An antibody Fv against Veg protein, swap by swap

The starting design is an antibody Fv that sits against Veg protein from Lachnospiraceae. Its light chain (LC) lays CDR-L2 across a target helix and along a strand, while its heavy chain (HC) reaches in with CDR-H3. All structures and outcomes here are computed rather than measured, so read every effect on binding as a prediction.

Target sequence: MGKVDVKAVRNAVYRAIGSRVVVKANRGRHRFDVNEGVIKEVYPHLFMIQLNDSEDDTAKTVSYTYTDILTKDVQLQLCVE

Starting design: VH: EVKLLESGPGLVAPSESLSITCTISGFSDTNYDVSWIRQPPGKGLEWLGVILSDGDTYFNSLFKSRLSITRDNSKSQVFLEMDSLQTDDTAMYYCAKRLNKNPDVYWGQGTSVTVSS VL: EIVMTQSPKFMSTSIGDRVNITCKATQNTDNNVTWYQQKPGQSPQALIFLLFIYITGVPARFTGSGSGTDFTLTINNVKSEDLADYFCLQSYSDPLTFGSGTKLEIK

Predicted complex (target, then binder):
Amino acid sequence: MGKVDVKAVRNAVYRAIGSRVVVKANRGRHRFDVNEGVIKEVYPHLFMIQLNDSEDDTAKTVSYTYTDILTKDVQLQLCVE
Amino acid sequence: EVKLLESGPGLVAPSESLSITCTISGFSDTNYDVSWIRQPPGKGLEWLGVILSDGDTYFNSLFKSRLSITRDNSKSQVFLEMDSLQTDDTAMYYCAKRLNKNPDVYWGQGTSVTVSS
Amino acid sequence: EIVMTQSPKFMSTSIGDRVNITCKATQNTDNNVTWYQQKPGQSPQALIFLLFIYITGVPARFTGSGSGTDFTLTINNVKSEDLADYFCLQSYSDPLTFGSGTKLEIK
């Protein structure tokens, strides 16, 4: 994977800051972690979502790498509405 | 729920002008861009132009001399006007709205315009 | 103007097959390519924005790939509801341009 590919993914995620997303991560053996939240922060190698937590005064966050999107270990889905 | 609805004349005589209204509902602010796209029967999509939230417009250069796009934020409406229609301007005309900074996601159902010979 | 050359124009396939639809751009698009599906009698609907961002509800069997000037939409395990026209769009430079479209038919 080239550095240009990582930059392209980062730019796409940056354009989606503030959007509600579903992130599906493949954990192997047909297991998937699914998280839903809002894209809050973009860093050089990873981005963070703030989870949808109904009673939490302190928001929880989860991070994902751009390389995982390129390898399709992680799929980013934009919520329309 | 965001909805866009195109309203146009249906039938236009050659050399006359076309006016289509796009009405946007289900969205509470005016900070959005609206694109116009057409699809001739049995053919692909042609991007016509866009009006930004601030009123700035950008047009496909092939159509620029014949197009005007305006907006009335108080009514949540955007207007497409096209002059000097010919039979090859017959098409389904769509308006579309962007989701955040992404390309157009919300499309209207389209309005059919026929230019009679 | 960036020209998007889409192929094939027509494809007839069977349920369960894998389908690849390609777009080639005449110039760099900085990966500003979006894929649309248009079912018969409907307006186009977005599938994949900017190659990497999917719309919720799009089945996992749809994937986008490519970079530079060559882009591919892959449909794995084709189903009857995938009968549609498919278009790419470059949104890098004005005028925005669509590919000519691919009609997918199911045997």
């Amino acid at each position: 994977m080239g550095k240009v590919d990582v930059k392209a993914v980062r730019n796409a995620v940056y354009r989606a800051i503030g959007s509600r997303v579903v992130v599906k991560a493949n954990r192997g053996r047909h297991r998937f972690d699914v998280n839903e939240g809002v894209i809050k922060e973009v860093y050089p190698h990873l981005f963070m979502i703030q989870l949808n937590d109904s009673e939490d005064d302190t928001a929880k966050t989860v991070s994902y790498t751009y390389t995982d999107i390129l390898t399709k270990d992680v799929q980013l889905q934009l919520c329309v509405e | 729920e965001v909805k866009l609805l195109e309203s146009g004349p249906g039938l236009v005589a050659p050399s006359e002008s076309l006016s289509i209204t796009c009405t946007i509902s289900g969205f509470s602010d005016t900070n959005y861009d609206v694109s116009w796209i057409r699809q001739p029967p049995g053919k692909g999509l042609e991007w016509l132009g866009v009006i930004l939230s601030d009123g700035d417009t950008y047009f496909n250069s092939l159509f620029k001399s014949r197009l005007s796009i305006t907006r009335d934020n108080s009514k949540s409406q955007v207007f497409l006007e096209m002059d000097s229609l010919q039979t090859d301007d017959t098409a389904m005309y769509y308006c579309a709205k962007r989701l955040n900074k992404n390309p157009d996601v919300y499309w209207g159902q389209g309005t059919s315009v026929t230019v009679s010979s | 103007e960036i020209v998007m050359t889409q192929s094939p124009k027509f494809m007839s396939t069977s349920i369960g097959d894998r389908v690849n639809i390609t777009c080639k751009a005449t110039q760099n698009t900085d990966n500003n390519v979006t894929w649309y599906q248009q079912k018969p009698g409907q307006s186009p609907q977005a599938l994949i924005f900017l190659l990497f961002i999917y719309i919720t509800g799009v089945p996992a069997r749809f994937t986008g790939s490519g970079s530079g000037t060559d882009f591919t939409l892959t449909i794995n395990n084709v189903k009857s509801e995938d009968l549609a026209d498919y278009f790419c769009l470059q949104s890098y430079s004005d005028p925005l341009t669509f590919g000519s479209g691919t009609k997918l038919e199911i045997k």

Numbering runs sequentially along each chain, without an antibody scheme. Binder residues are marked HC or LC; unmarked residues belong to the target.

The first design makes the swap HC Pro103Leu in CDR-H3, where proline has no steady hold on the target. Would this be a stronger or a weaker candidate for binding?

Result: Stronger, by prediction, and the swap is kept. Leucine only grazes Leu78, and LC Phe52 loses contact with Leu70. That hardly explains the gain; perhaps removing proline relaxes the loop.

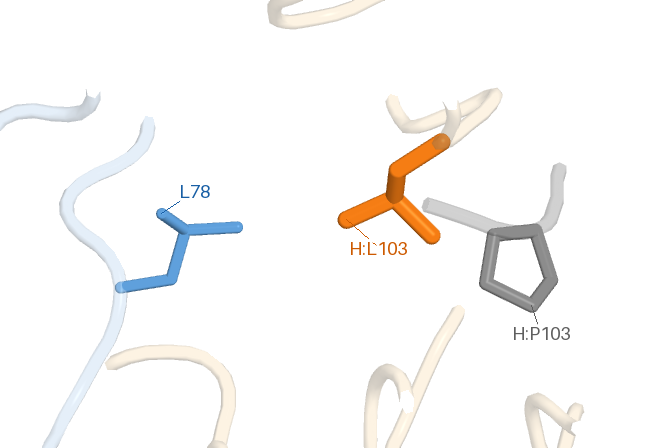
HC Pro103Leu near Leu78, with the old side chain gray, the new one orange and the target blue. These views use one predicted model apiece and draw its polar contacts as dashes; the discussion ignores those that don't recur across predictions.

Next come HC Leu103Phe, HC Val105Ile, LC Phe49Ile and LC Tyr54Phe together. The leucine grazes Leu78, the CDR-H3 valine meets Val80, and the framework phenylalanine rests on Leu78. The CDR-L2 tyrosine touches Gln75 and pairs its backbone with Leu76 and Leu78. Is the prediction better, worse or a tie?

Result: Worse. The backbone pairing and Val80 contact survive, but LC Ile49 only brushes Leu78 and HC Phe103 grazes Arg15 instead. Thinner cover over Leu78 may contribute, though no swap can be singled out.

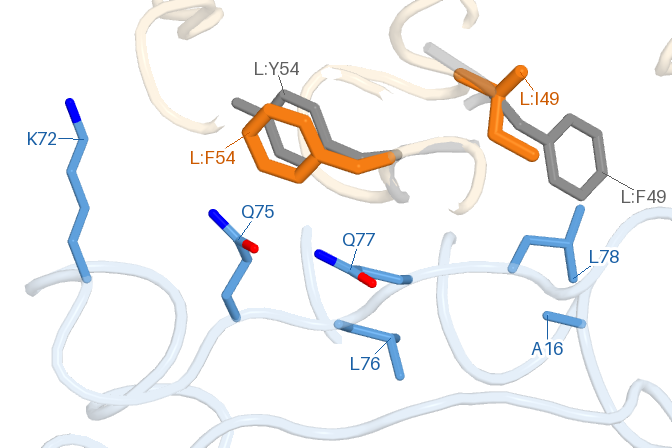
LC Tyr54Phe and LC Phe49Ile with Ala16 and Gln75 through Leu78.

LC Ile53Met changes a CDR-L2 residue nestled against Ala12, Leu76 and Leu78. Does it give better predicted affinity than the best design so far?

Result: No, poorer predicted affinity, and the binder's placement becomes uncertain. Compact, branched isoleucine probably fits between helix and strand better than long, flexible methionine.

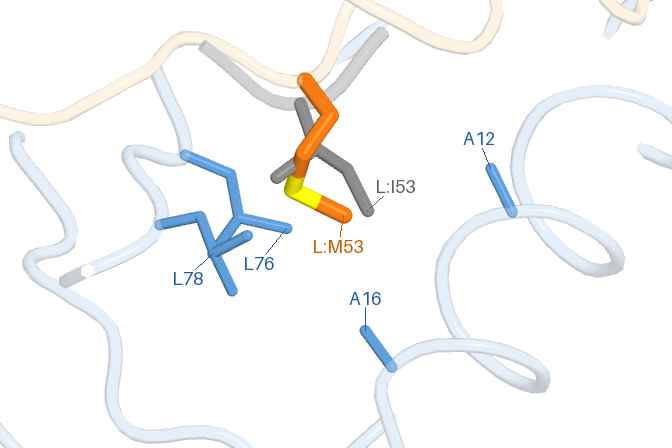
LC Ile53Met among Ala12, Ala16, Leu76 and Leu78.

LC Tyr92Phe removes a hydroxyl from a CDR-L3 residue with no lasting target contact. Would binding be stronger or weaker?

Result: Neither; it is predicted to be equivalent, so tyrosine stays. Phenylalanine makes no steady contact either.

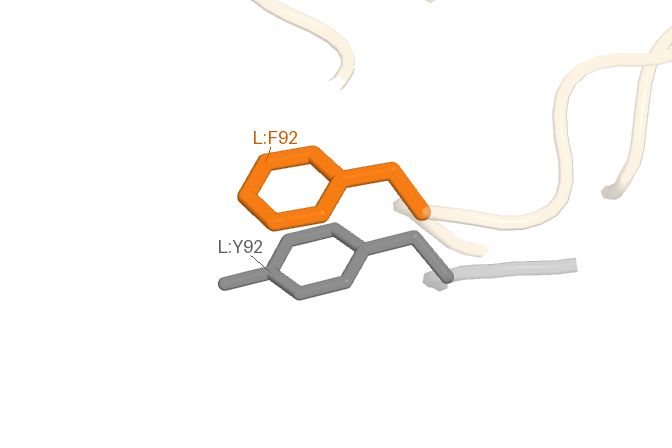
LC Tyr92Phe, with no target residue near enough to draw.

HC Asn100Tyr replaces a CDR-H3 residue that hydrogen bonds to Ser19. Which tag fits the prediction: better, worse or tie?

Result: Tie, so asparagine stays. Tyrosine lies against Arg15 and Ala16 and bonds to the Arg15 backbone, apparently an even trade.

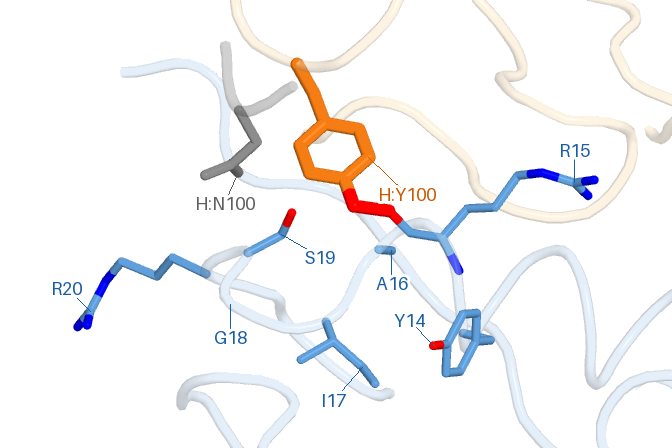
HC Asn100Tyr near Arg15, Ala16 and Ser19.

LC Ile53Trp puts an aromatic side chain where isoleucine meets Ala12, Leu76 and Leu78. Does predicted affinity improve?

Result: No, predicted affinity is far poorer, and no reliable binding arrangement emerges. Together with methionine, this suggests a snug site where shape matters as well as hydrophobicity.

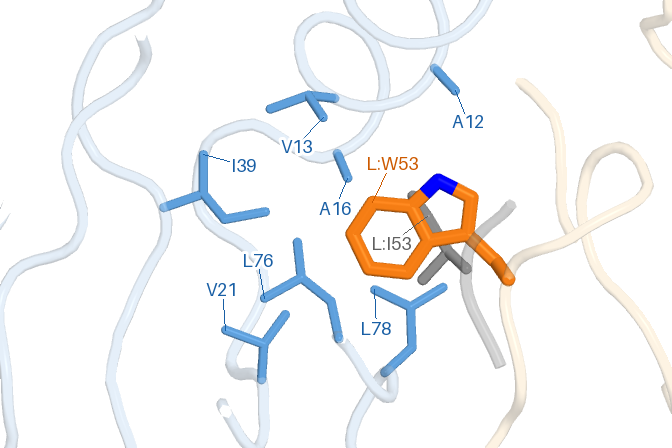
LC Ile53Trp among Ala12, Val13, Leu76 and Leu78.

Another design combines HC Asp33Gly, LC Asn31Thr, LC Asn32Val and LC Tyr54Arg. The CDR-H1 aspartate has no steady contact. In CDR-L1, LC Asn31 grazes Ala8, while LC Asn32 touches and hydrogen bonds to Arg15. The tyrosine meets Gln75 and pairs with the strand backbone. Is this a stronger or a weaker candidate?

Result: Stronger in the prediction, and all four swaps carry forward. LC Thr31 rests on Ala8 and bonds to Asn11, and LC Val32 leans on Arg15. LC Arg54 keeps only the backbone bond to Leu78, while HC Tyr106 gains a bond to the Val80 backbone. Small branched side chains may suit the helix face, but the credit belongs to the group.

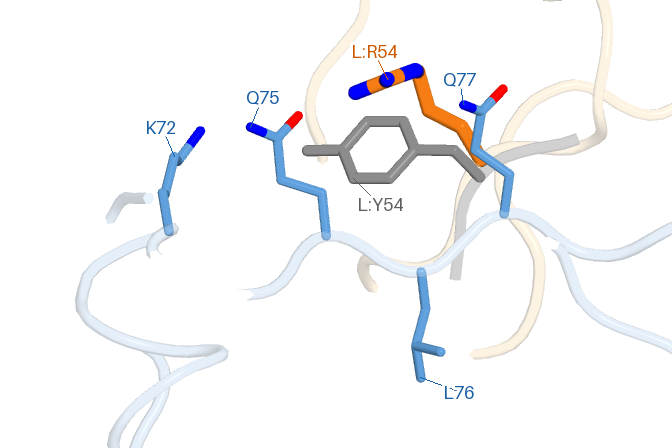
LC Tyr54Arg beside Lys72, Gln75, Leu76 and Gln77.

LC Phe49Gln trades the ring resting on Leu78 for a polar amide. Better, worse or tie?

Result: A predicted tie, so phenylalanine stays. Glutamine only skims Leu78, and HC Tyr106 loses its Val80 bond. New contacts, including LC Leu50 on Ala16, may compensate.

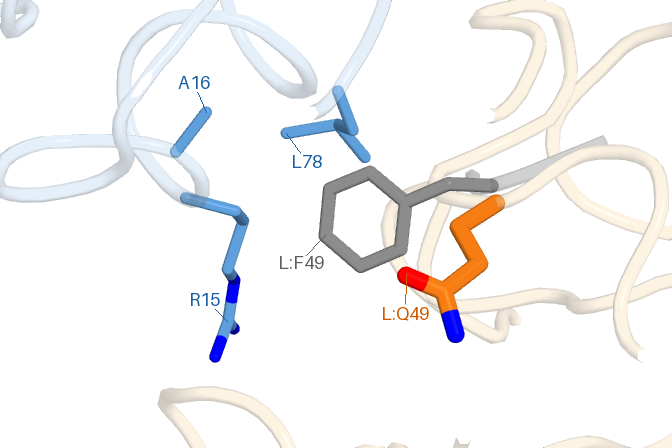
LC Phe49Gln near Arg15, Ala16 and Leu78.

LC Phe49Tyr adds a hydroxyl to that same ring on Leu78. Does it improve modelled affinity?

Result: No, modelled affinity is poorer. The ring still covers Leu78, but LC Asp30 loses its backbone bond to Asn11 while other contacts form. Since polar glutamine is tolerated, the trouble may be fitting a hydroxyl on a rigid ring.

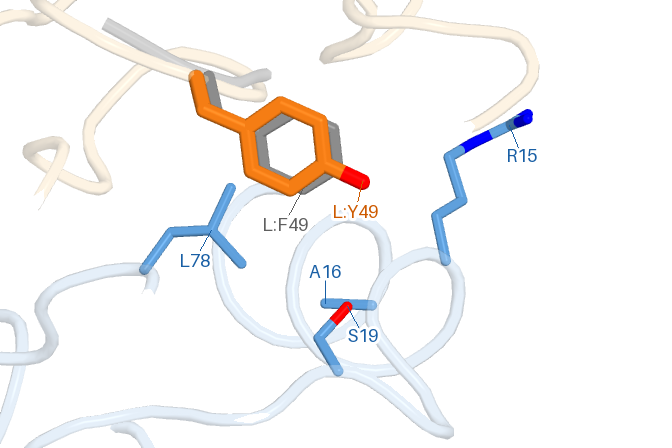
LC Phe49Tyr near Arg15, Ala16, Ser19 and Leu78.

LC Asp30Ser changes a CDR-L1 residue that forms a salt bridge with Arg15 and bonds to Asn11 through both backbone and side chain. Would it bind more strongly or more weakly?

Result: Neither, by prediction, and aspartate stays. Serine keeps the Asn11 bonds without the salt bridge, suggesting the charge is dispensable.

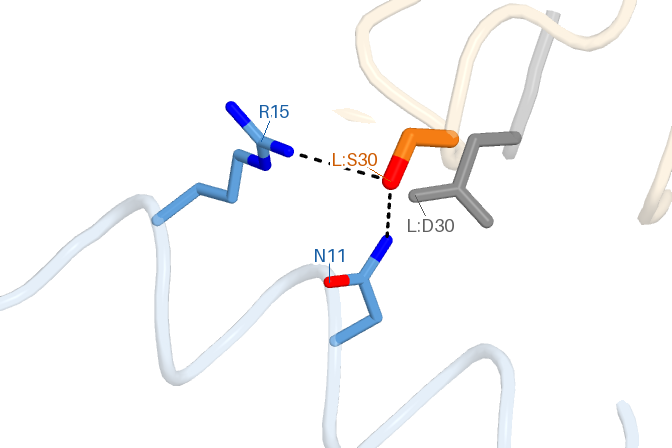
LC Asp30Ser beside Asn11 and Arg15.

HC Leu99Ile, LC Asp30Gln, LC Leu50Ile and LC Phe52Trp arrive together. HC Leu99 in CDR-H3 touches Leu78, and the aspartate holds Asn11 and Arg15. In CDR-L2, LC Leu50 meets Ala12 and Arg15, while LC Phe52 covers Val9, Ala12 and Ile69. Does this design rate better, worse or tied?

Result: Tied in the prediction, and it is set aside. Tryptophan adds contact with Val4 and a bond to the Ala8 backbone, while glutamine retains only the backbone bond to Asn11. HC Ile99 shifts to Val80, and LC Ile50 keeps the same partners. Gains and losses may cancel.

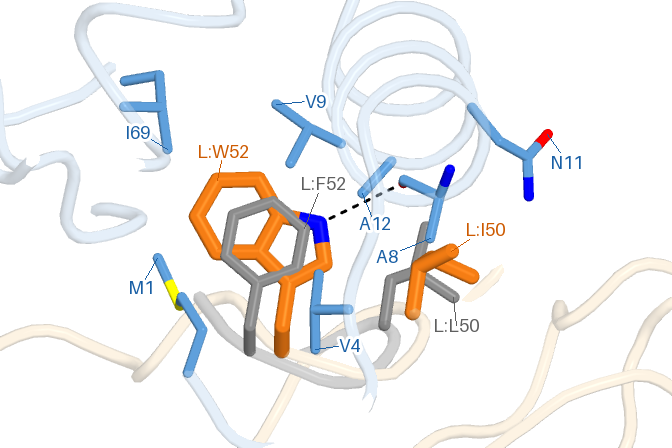
LC Phe52Trp and LC Leu50Ile with Val4, Ala8, Val9, Ala12 and Ile69.

LC Tyr92Phe returns, now in a design where the tyrosine grazes Arg15. Does it give better predicted affinity than the best design so far?

Result: Yes, better predicted affinity, and it is kept. Phenylalanine also just grazes Arg15, while LC Thr56 gains a bond to the Leu78 backbone. The local contacts do not explain the gain; the earlier tie suggests it depends on the swaps adopted since.

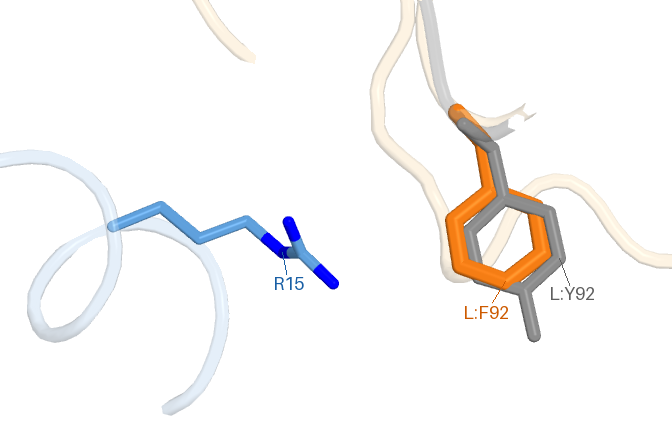
LC Tyr92Phe near Arg15.

LC Asp30Tyr puts a ring in place of the aspartate holding Asn11 and Arg15. Is it a stronger or a weaker candidate?

Result: Weaker, as modelled. Tyrosine keeps only the backbone bond to Asn11, though LC Thr31 gains a bond there. Serine gives up the salt bridge and ties, so the ring's bulk is a likelier cause than the lost charge.

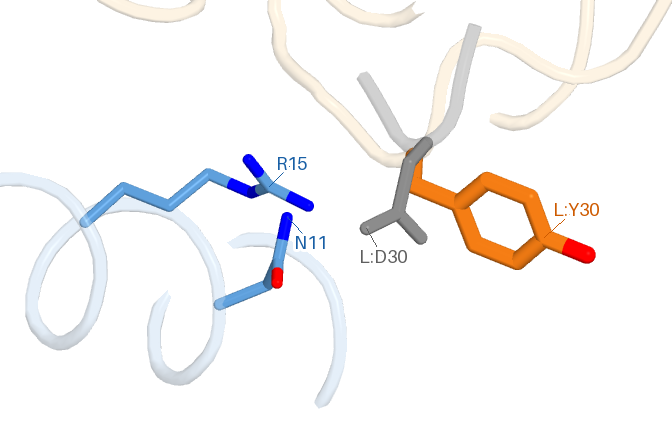
LC Asp30Tyr beside Asn11 and Arg15.

The next design joins HC Leu99Phe, HC Tyr106Leu, LC Ile53Phe and LC Thr56Pro. The leucine touches Leu78, the tyrosine bonds to Val80, and the isoleucine lies along Leu76 to Leu78. The CDR-L2 threonine meets Val22, Gln77 and Cys79 and bonds to the Leu78 backbone. Better, worse or tie?

Result: Far worse by prediction, with no dependable placement on the target. Proline lacks a backbone NH to donate, and phenylalanine may crowd LC position 53, but neither effect is isolated.

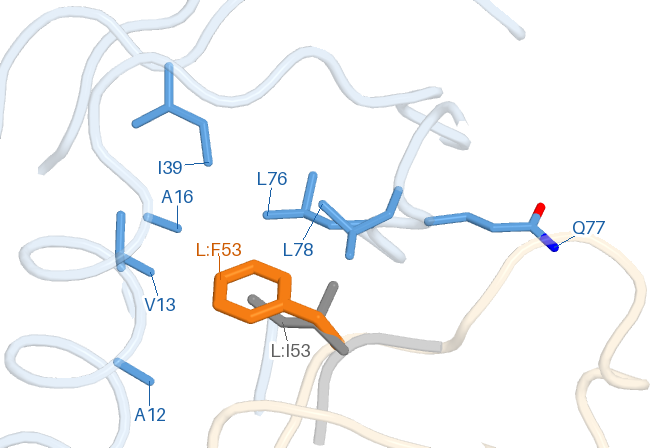
LC Ile53Phe among Ala12, Val13, Leu76 and Leu78.

LC Thr31Trp, LC Phe49Asp, LC Leu51Ile and LC Arg54His form another set. The threonine brushes Ala8 and Asn11, the phenylalanine covers Leu78, the CDR-L2 leucine grazes Ala8, and the arginine pairs its backbone with Leu78. Does computed affinity improve?

Result: No, computed affinity is far poorer, and the complex is too uncertain to assign contacts. A charge beside hydrophobic Leu78 or a large ring against the helix could be responsible.

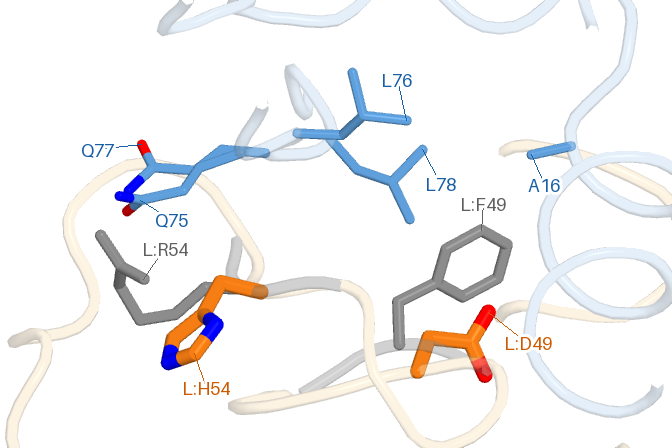
LC Arg54His and LC Phe49Asp with Ala16 and Gln75 through Leu78.

HC Asn102Leu changes a CDR-H3 residue with no steady target contact. Would binding be stronger or weaker?

Result: Neither; the prediction is about level, so asparagine stays. Leucine reaches Arg15, but more packing on this already contacted side chain seems to add little.

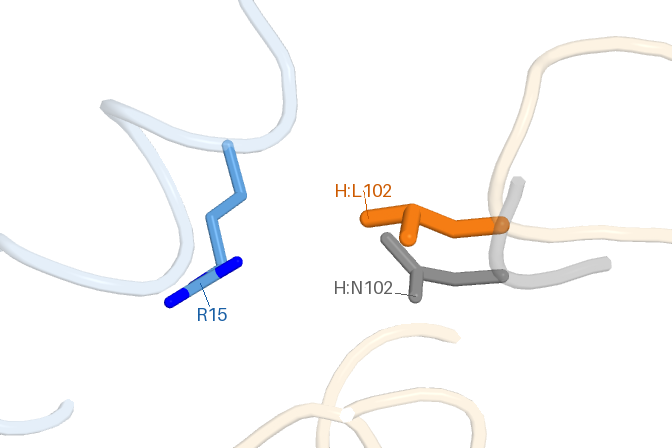
HC Asn102Leu beside Arg15.

HC Val105Ala trims the side chain resting on Val80. Is the predicted verdict better, worse or tie?

Result: Tie, and valine stays. Alanine still reaches Val80, so a small side chain appears sufficient.

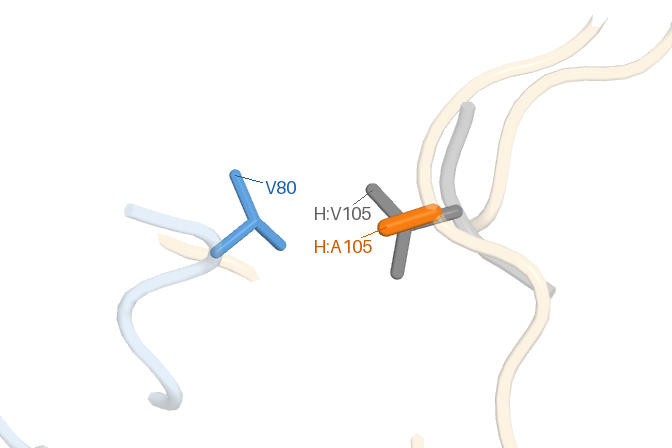
HC Val105Ala beside Val80.

The best design overall carries HC Asp33Gly, HC Pro103Leu, LC Asn31Thr, LC Asn32Val, LC Tyr54Arg and LC Tyr92Phe. It is predicted to be far better than the start, and its interface is modelled with confidence.

Final design: VH: EVKLLESGPGLVAPSESLSITCTISGFSDTNYGVSWIRQPPGKGLEWLGVILSDGDTYFNSLFKSRLSITRDNSKSQVFLEMDSLQTDDTAMYYCAKRLNKNLDVYWGQGTSVTVSS VL: EIVMTQSPKFMSTSIGDRVNITCKATQNTDTVVTWYQQKPGQSPQALIFLLFIRITGVPARFTGSGSGTDFTLTINNVKSEDLADYFCLQSFSDPLTFGSGTKLEIK

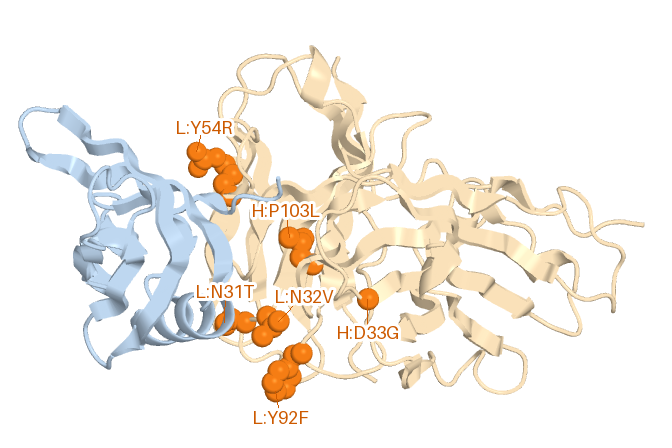
The final complex, with the target pale blue, the binder pale orange and the changed side chains as orange spheres.

The predictions favor a binder whose CDR-L2 pairs with the Leu78 backbone through LC Arg54 and LC Thr56, with isoleucine at LC position 53. Hydrophobic LC Phe49, LC Ile55 and HC Leu99 surround Leu78, while HC Val105 and HC Tyr106 hold Val80. On the helix, they favor nonpolar packing from LC Val32, LC Leu50 and LC Phe52, plus a small hydrogen-bonding residue at LC position 30 for Asn11. At the edge, HC Leu103 helps, as does LC Phe92 in the later background.

They disfavor methionine or tryptophan at LC position 53 and tyrosine at LC positions 30 and 49. Proline at LC position 56 and aspartate at LC position 49 are also suspect, though seen only alongside other swaps.